# Mutations in a nanobody designed against a Vibrio thioesterase

The nanobody (VHH) covered a surface of the Vibrio thioesterase formed mainly by β-strands, together with neighbouring loops and a few helical residues. Lysines, arginines and acidic side chains lay among the uncharged residues of this face. All structures and outcomes described here were computed, and none was measured.

Target sequence: MKITEFIKTFDVRFTDLNAGNHLSNHMFLAYITDHLSCYLNEHGWSLGNIYGYSTLLTEVSIKFKREVFEFDQVTLRISETNIKSRKLSIHFTATVKDKIVATSVHDYSLMKDNRISSISEDVTKLFLI

Starting nanobody: QVQLVESGGGLVQAGGSLRLSCAASGSISNIFAMGWYRQAPGKERELVAAIIDDGTTYYADSVKGRFTISRDNAKNTVYLQMNSLKPEDTAVYYCNFDVLSDSGGRSDGNEYWGKGTPVTVSS

Computed backbone of the complex, before any changes:
């Protein structure tokens, strides 16, 4: 299964809401992290161990277009991945009823022996679209 | 008032190709995404493809690998190349520009729609 075919849906819970009764911004990051973790687990890996490397999140950019409310069903997709030298960029798109509610880009480095490594061909294959 | 104008729809045989174009009649700032929706008779409108302001693309599962979205930012124009068309692709295709508010607020109402261009794929 390619990473772009790994699609998850979550229902927004009361405990996911901020004081304004919308899905909290940090809960988007939590659900996105879970999405990636689940994908890696389906391939026998984890965020702490991909071919002996661990992941380090170095940058997140999230754009919010629409508020998301309790009982909305949010569908998460990985839209693109880019690997450049020592940086893995993963692009997420979130929809509710076929409207894009948010997009994000997450930049990761891979670590081994307390050093940032070049991204190997084995790791690259996990993120090919 | 800014209008979105679609073109390139029509009748095509299964396995054929069409290229849809959509241009804005004026200036639009703060574009979040440009995209295409479609609505077949008796069905809800569905998102087909979108291109985000950073160039990231989104495709519905039913069209992935067959359709390609692209844009020309200088002309505020979005394109949809539709290859390997199937009868189930028959629908009215609507152009959509999603816009961020100048105040940074989130809003479902900040978008532009085209009037739609029909696409019919015959067997």

Residues were numbered sequentially along each chain, without an antibody numbering scheme. Every mutation was made in the nanobody. Each trial was built on and compared with the reference, the best design up to that point, which was initially the starting nanobody.

## Trial 1: p.Ile52Phe

The CDR2 mutation p.Ile52Phe was predicted to be strongly deleterious. Ile52 had rested against target Thr103, whereas the variant could not be placed reliably on the target. A rigid aromatic ring may have been difficult to accommodate in these surroundings, but there were no dependable contacts from which to judge. The reference was unchanged.

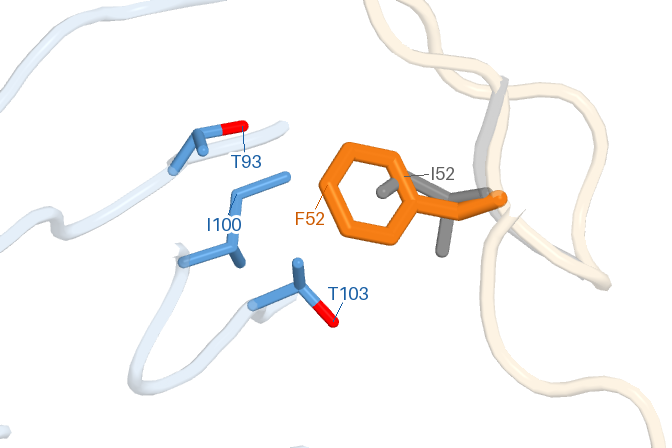
The p.Ile52Phe variant overlaid on the earlier pose near target Thr93, Ile100 and Thr103, with the old side chain gray, the new one orange and target residues blue. Throughout, dashed lines are the polar contacts of just the one model drawn; the discussion ignores those that don't recur across predictions.

## Trial 2: p.Phe32Tyr and p.Ser107Tyr

Together, p.Phe32Tyr in CDR1 and p.Ser107Tyr in CDR3 were predicted to be highly deleterious. Phe32 had lain against target Lys65 and Ile100, and Ser107 had hydrogen-bonded to the same lysine, including backbone to backbone. No credible binding mode emerged. Either the added hydroxyl at position 32 or the bulk at 107 could have been responsible, and both mutations were discarded.

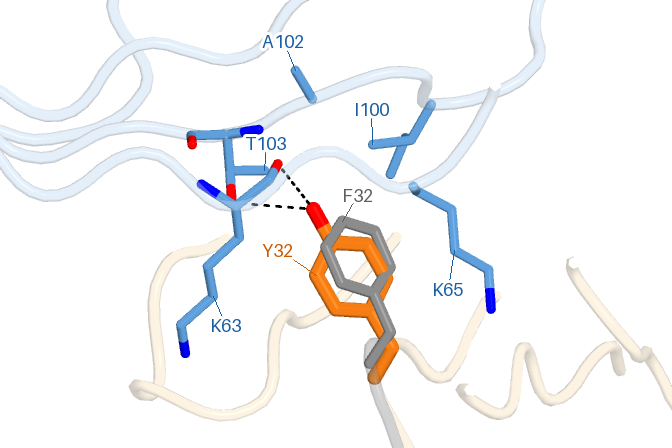
Close-up of p.Phe32Tyr with target Lys63, Lys65, Ile100 and Thr103.

## Trial 3: p.Gly55Ala and p.Tyr58Lys

The CDR2 pair p.Gly55Ala and p.Tyr58Lys was also predicted to be strongly deleterious. Gly55 had only grazed target Glu80, but Tyr58 had hydrogen-bonded to target Arg77 and leaned on both that residue and Thr93. The variant's position was too uncertain to interpret. Replacing the ring with a positive charge beside an arginine was a plausible cause, although the alanine could not be excluded. Neither was kept.

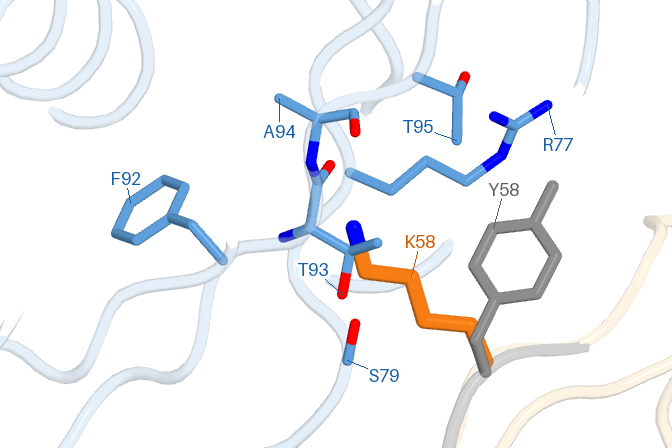
The p.Tyr58Lys substitution overlaid on the earlier pose, with target Arg77, Ser79, Thr93 and Thr95.

## Trial 4: p.Gly55Arg and p.Glu111Gln

Combining p.Gly55Arg in CDR2 with p.Glu111Gln in CDR3 was predicted to be severely deleterious. Glu111 had formed salt bridges with target Arg66 and Lys99, which an uncharged amide could not reproduce. Gly55 had made little contact, but glycine permits backbone conformations that other residues disfavor. With no trustworthy complex, these explanations could not be separated, and the reference stood.

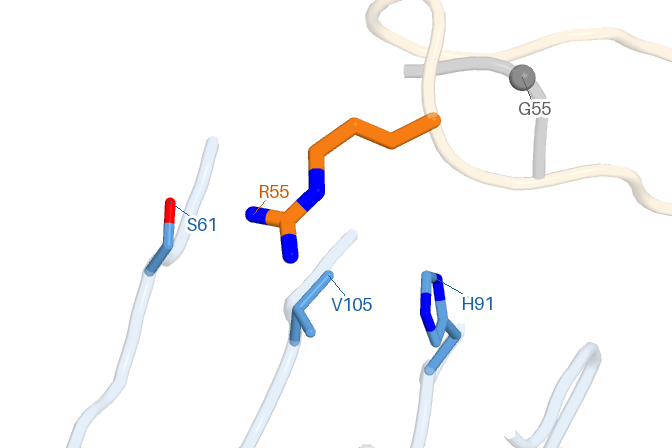
Close-up of p.Gly55Arg with target Ser61, His91 and Val105.

## Trial 5: p.Thr57Arg

In CDR2, p.Thr57Arg was predicted to be beneficial. Thr57 had only brushed target Ser79 and Glu80, whereas Arg57 formed a backbone hydrogen bond and a salt bridge with Glu80. Elsewhere, nanobody Asp61 gained a salt bridge with target Arg77. A long, basic residue apparently suited this acidic spot and may have helped seat the adjacent backbone. The variant became the reference.

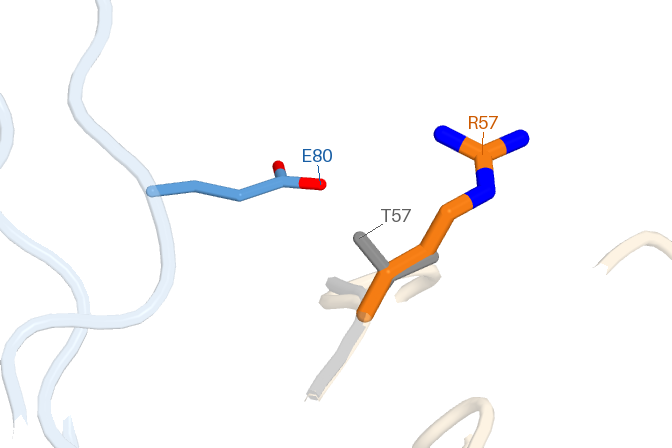
Close-up of p.Thr57Arg with target Glu80.

## Trial 6: p.Ile52Phe

Introduced into the Arg57 reference, p.Ile52Phe was predicted to be strongly deleterious. The ring retained the isoleucine's contact with target Thr103 and also reached target Ile100, while the salt bridge between nanobody Arg57 and target Glu80 disappeared. The larger side chain may have shifted CDR2, but these contacts did not clearly account for so large a decline. Ile52 was retained.

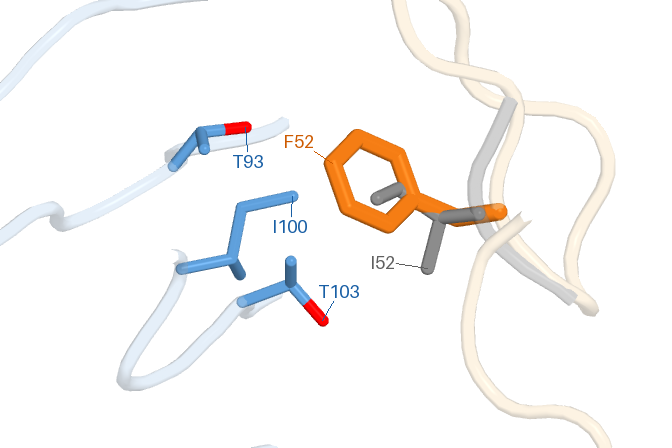
Close-up of p.Ile52Phe with target Thr93, Ile100 and Thr103.

## Trial 7: p.Tyr58Gln

On its own, p.Tyr58Gln was predicted to be highly deleterious. Tyr58 had supplied a hydrogen bond to target Arg77 and a flat surface against Arg77 and Thr93; with glutamine, no convincing complex was obtained. Since glutamine can also form hydrogen bonds, the result suggested that the ring's shape and reach mattered. The mutation was dropped.

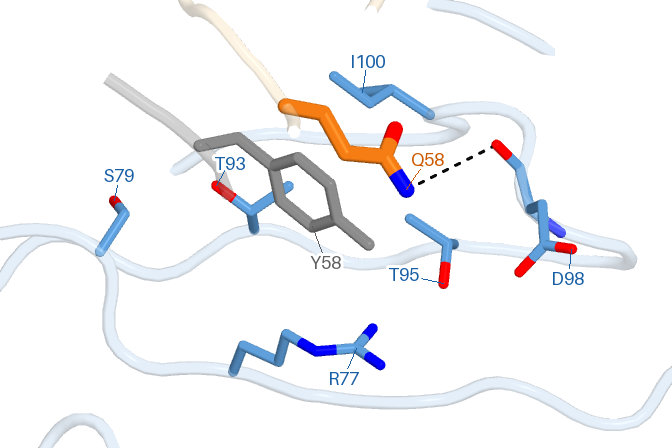
Close-up of p.Tyr58Gln with target Arg77, Ser79, Thr93 and Thr95.

## Trial 8: p.Ile52Phe and p.Leu100Trp

When p.Ile52Phe was paired with p.Leu100Trp in CDR3, the combination was predicted to be beneficial. Nanobody Leu100 had contacted target Lys65, whereas Trp100 spread across Lys63, Phe64 and Lys65. Phe52 again met target Ile100 and Thr103, and nanobody Phe32 now reached Thr103 as well. The salt bridges from nanobody Arg57 to target Glu80 and from nanobody Asp61 to target Arg77 were lost.

This variant differed from that of trial 6 only by the tryptophan, which therefore reversed the outcome in the presence of Phe52. Its broad ring probably suited the hydrocarbon portions of the lysine side chains. Trp100 was not tested with Ile52. Both mutations entered the reference.

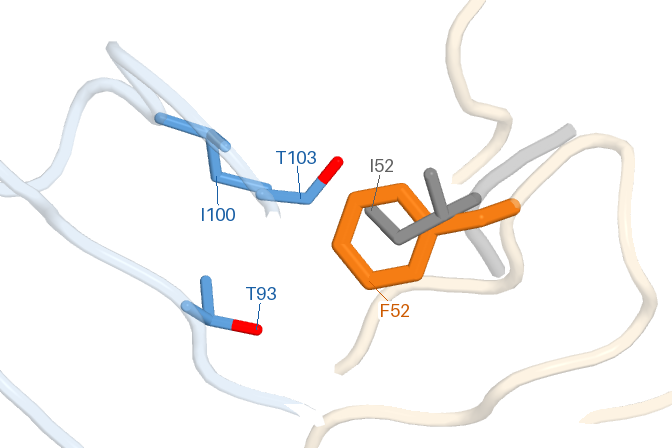
Close-up of p.Ile52Phe with target Thr93, Ile100 and Thr103.

## Trial 9: p.Asp53Ser and p.Thr56Tyr

The CDR2 mutations p.Asp53Ser and p.Thr56Tyr were jointly predicted to be beneficial. Ser53 gave up the aspartate's salt bridge with target Lys63, but nanobody Asp54 took over that pairing. Tyr56 exchanged the threonine's hydrogen bond to target His91 for broader contact with Glu80, His91 and Val105. Nanobody Phe52 also reached His91, and Arg57 recovered its salt bridge with Glu80.

Wider aromatic coverage with preserved charge pairing could explain the gain, although neither mutation was tested alone. Both were carried forward.

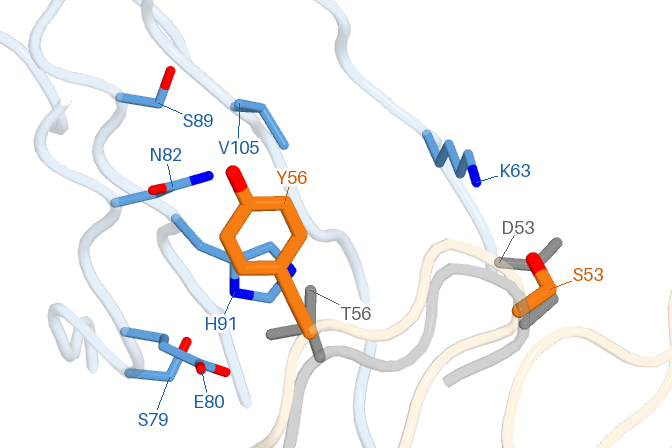
Close-up of p.Thr56Tyr and p.Asp53Ser with target Lys63, Glu80, His91 and Val105.

## Trial 10: p.Tyr58Asp

The mutation p.Tyr58Asp was predicted to be severely deleterious. Tyr58 had hydrogen-bonded to target Arg77 while covering Arg77, Ser79 and Thr93. The variant adopted a different pose, in which Asp58 sat against the similarly charged target Asp98 and did not pair with the arginine. As with lysine and glutamine, loss of the aromatic surface was a likely problem. Tyr58 stayed.

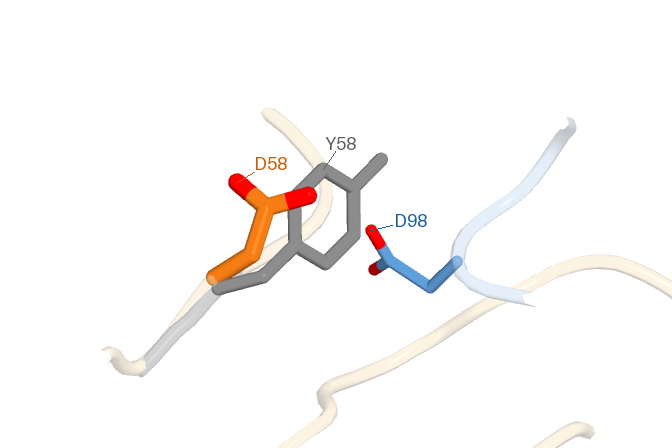
Close-up of p.Tyr58Asp with target Asp98, with the previous nanobody overlaid on the new pose.

## Trial 11: p.Ser107Thr

In CDR3, p.Ser107Thr was predicted to be neutral. By this stage Ser107 made only glancing contact with target Lys65 and Arg66, and threonine did the same. An unfavorable approach of nanobody Glu46 to target Asp98 disappeared without evident benefit. The position seemed to have room for an extra methyl group, and the reference was left unchanged.

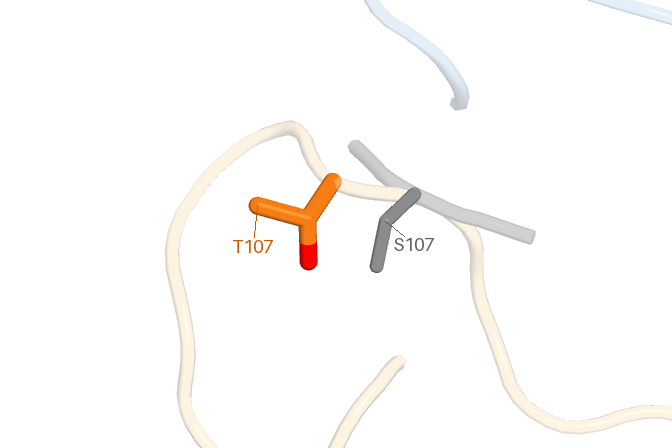
Close-up of p.Ser107Thr, with no target residue near enough to be drawn.

## Trial 12: p.Phe32His

In CDR1, p.Phe32His was predicted to be strongly deleterious. Phe32 had been nestled among target Lys63, Lys65, Ile100 and Thr103, and the histidine variant had no reliable placement. A smaller, more polar ring was presumably a poor match for a patch formed by lysine hydrocarbon chains and branched side chains. The mutation was not adopted.

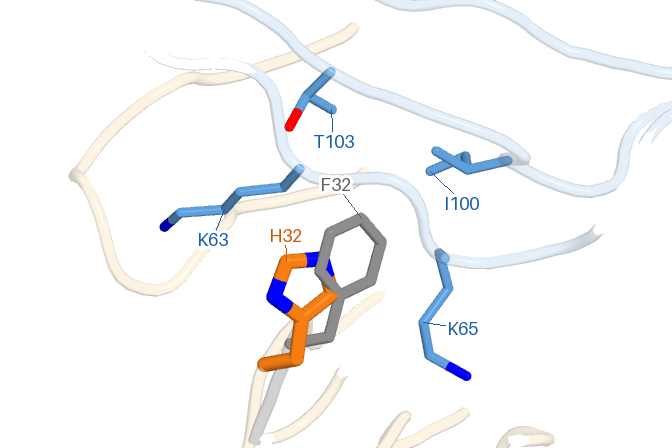
The p.Phe32His variant overlaid on the earlier pose, with target Lys63, Lys65, Ile100 and Thr103.

## Trial 13: p.Phe52Leu

The mutation p.Phe52Leu was predicted to be deleterious. Phe52 had spanned target His91, Ile100 and Thr103, but leucine reached only Thr103. Nanobody Phe32 also lost contact with target Thr103 and Tyr58 with target Ser79, while framework Leu47 lost its backbone hydrogen bond to target Asp98. The ring that had been costly before Trp100 was introduced now appeared to support the surrounding interface, and it was retained.

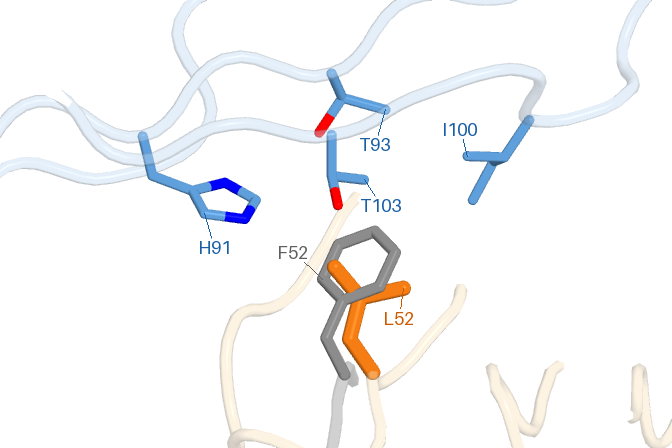
Close-up of p.Phe52Leu with target His91, Thr93, Ile100 and Thr103.

## Trial 14: p.Gly105Asp

The effect of p.Gly105Asp in CDR3 was predicted to be neutral. Gly105 had made no persistent contact, and aspartate brought a negative charge near target Glu67. Nanobody Arg106 lost its hydrogen bond to target Asn25 and its close contact with target Arg66. That these changes had so little effect suggested that this part of the loop contributed little. The reference kept its glycine.

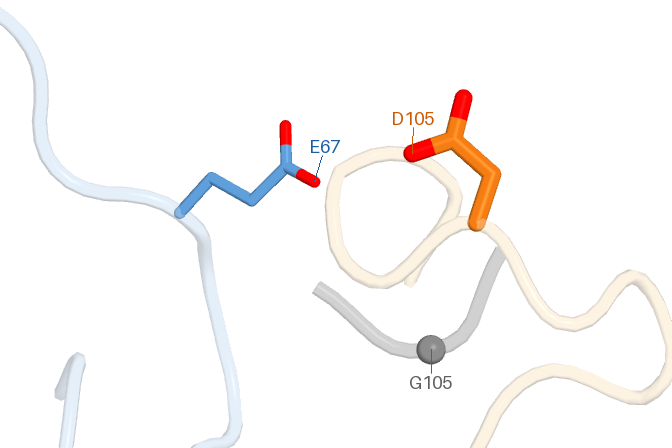
Close-up of p.Gly105Asp with target Glu67, with the previous nanobody overlaid on the new pose.

## Trial 15: p.Arg57Lys

Exchanging one basic residue for another, p.Arg57Lys was predicted to be neutral. Lys57 preserved the backbone hydrogen bond to target Glu80 but not the salt bridge. The bridge thus seemed dispensable, and the advantage over threonine may have come from the backbone contact or from a general attraction of charges. Arg57 remained in the reference.

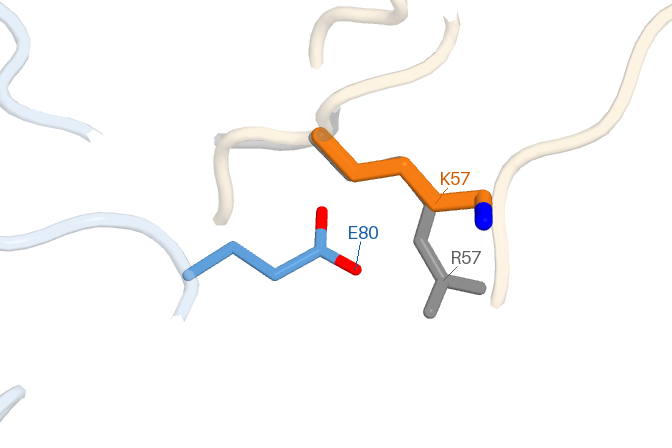
Close-up of p.Arg57Lys with target Glu80.

## Trial 16: p.Phe32Trp

The mutation p.Phe32Trp was predicted to be highly deleterious. The contacts of Phe32 with target Lys63, Lys65, Ile100 and Thr103 gave way to an uncertain binding mode. Taken with the histidine result and, less directly, the tyrosine-containing pair, this suggested a site sensitive to both ring size and polarity. Phe32 was kept.

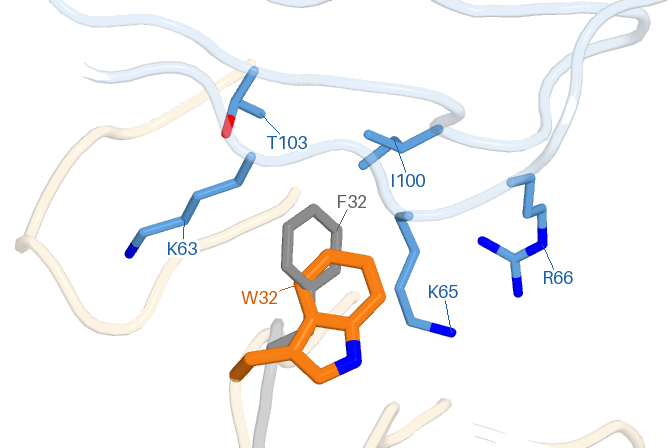
The p.Phe32Trp variant overlaid on the earlier pose, with target Lys63, Lys65, Arg66, Ile100 and Thr103.

## Trial 17: p.Arg106Gly and p.Asp108Ser

In combination, the CDR3 mutations p.Arg106Gly and p.Asp108Ser were predicted to be neutral. Arg106 had hydrogen-bonded to target Asn25 and lain along target Phe64 through Glu67, while Asp108 had formed a salt bridge with Arg66. Gly106 made no lasting contact, and Ser108 merely skimmed target Lys65. Although extensive, the original contacts apparently offered little net benefit. The reference was unchanged.

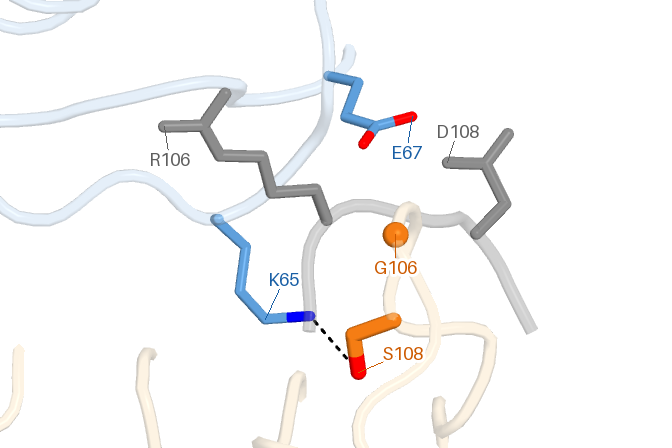
Close-up of p.Arg106Gly and p.Asp108Ser with target Lys65 and Glu67, with the previous nanobody overlaid on the new pose.

## Final design and target preferences

The best design came from trial 9 and carried p.Ile52Phe, p.Asp53Ser, p.Thr56Tyr, p.Thr57Arg and p.Leu100Trp. It was predicted to be far better than the starting nanobody, with a confidently modelled interface.

Final nanobody: QVQLVESGGGLVQAGGSLRLSCAASGSISNIFAMGWYRQAPGKERELVAAIFSDGYRYYADSVKGRFTISRDNAKNTVYLQMNSLKPEDTAVYYCNFDVWSDSGGRSDGNEYWGKGTPVTVSS

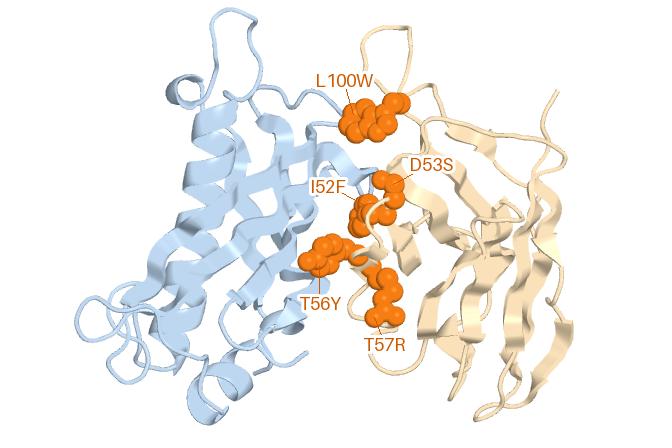
The final complex, with the target pale blue, the nanobody pale orange and side chains differing from the start shown as orange spheres.

The predictions favored a group of aromatic nanobody residues against the target's strands. Position 32 called for phenylalanine beside target Lys63, Lys65, Ile100 and Thr103, and position 58 for tyrosine over target Arg77, Ser79 and Thr93. Phe52 was favored only in designs that also had Trp100 lying along target Lys63 to Lys65. Tyr56, introduced with Ser53, extended the coverage to target Glu80 and Val105.

Around this group, the models favored arginine or lysine at position 57, near target Glu80. Nanobody Asp54, Asp98 and Glu111 paired with basic target residues, although their individual contributions were not isolated. Positions 105 to 108 tolerated the small substitutions tried, even when contacts were lost.

The predictions argued against altering the ring at position 32, removing the ring at 58, or choosing residue 52 without regard to residue 100. They also warranted caution about replacing Gly55, which was changed only within unfavorable pairs.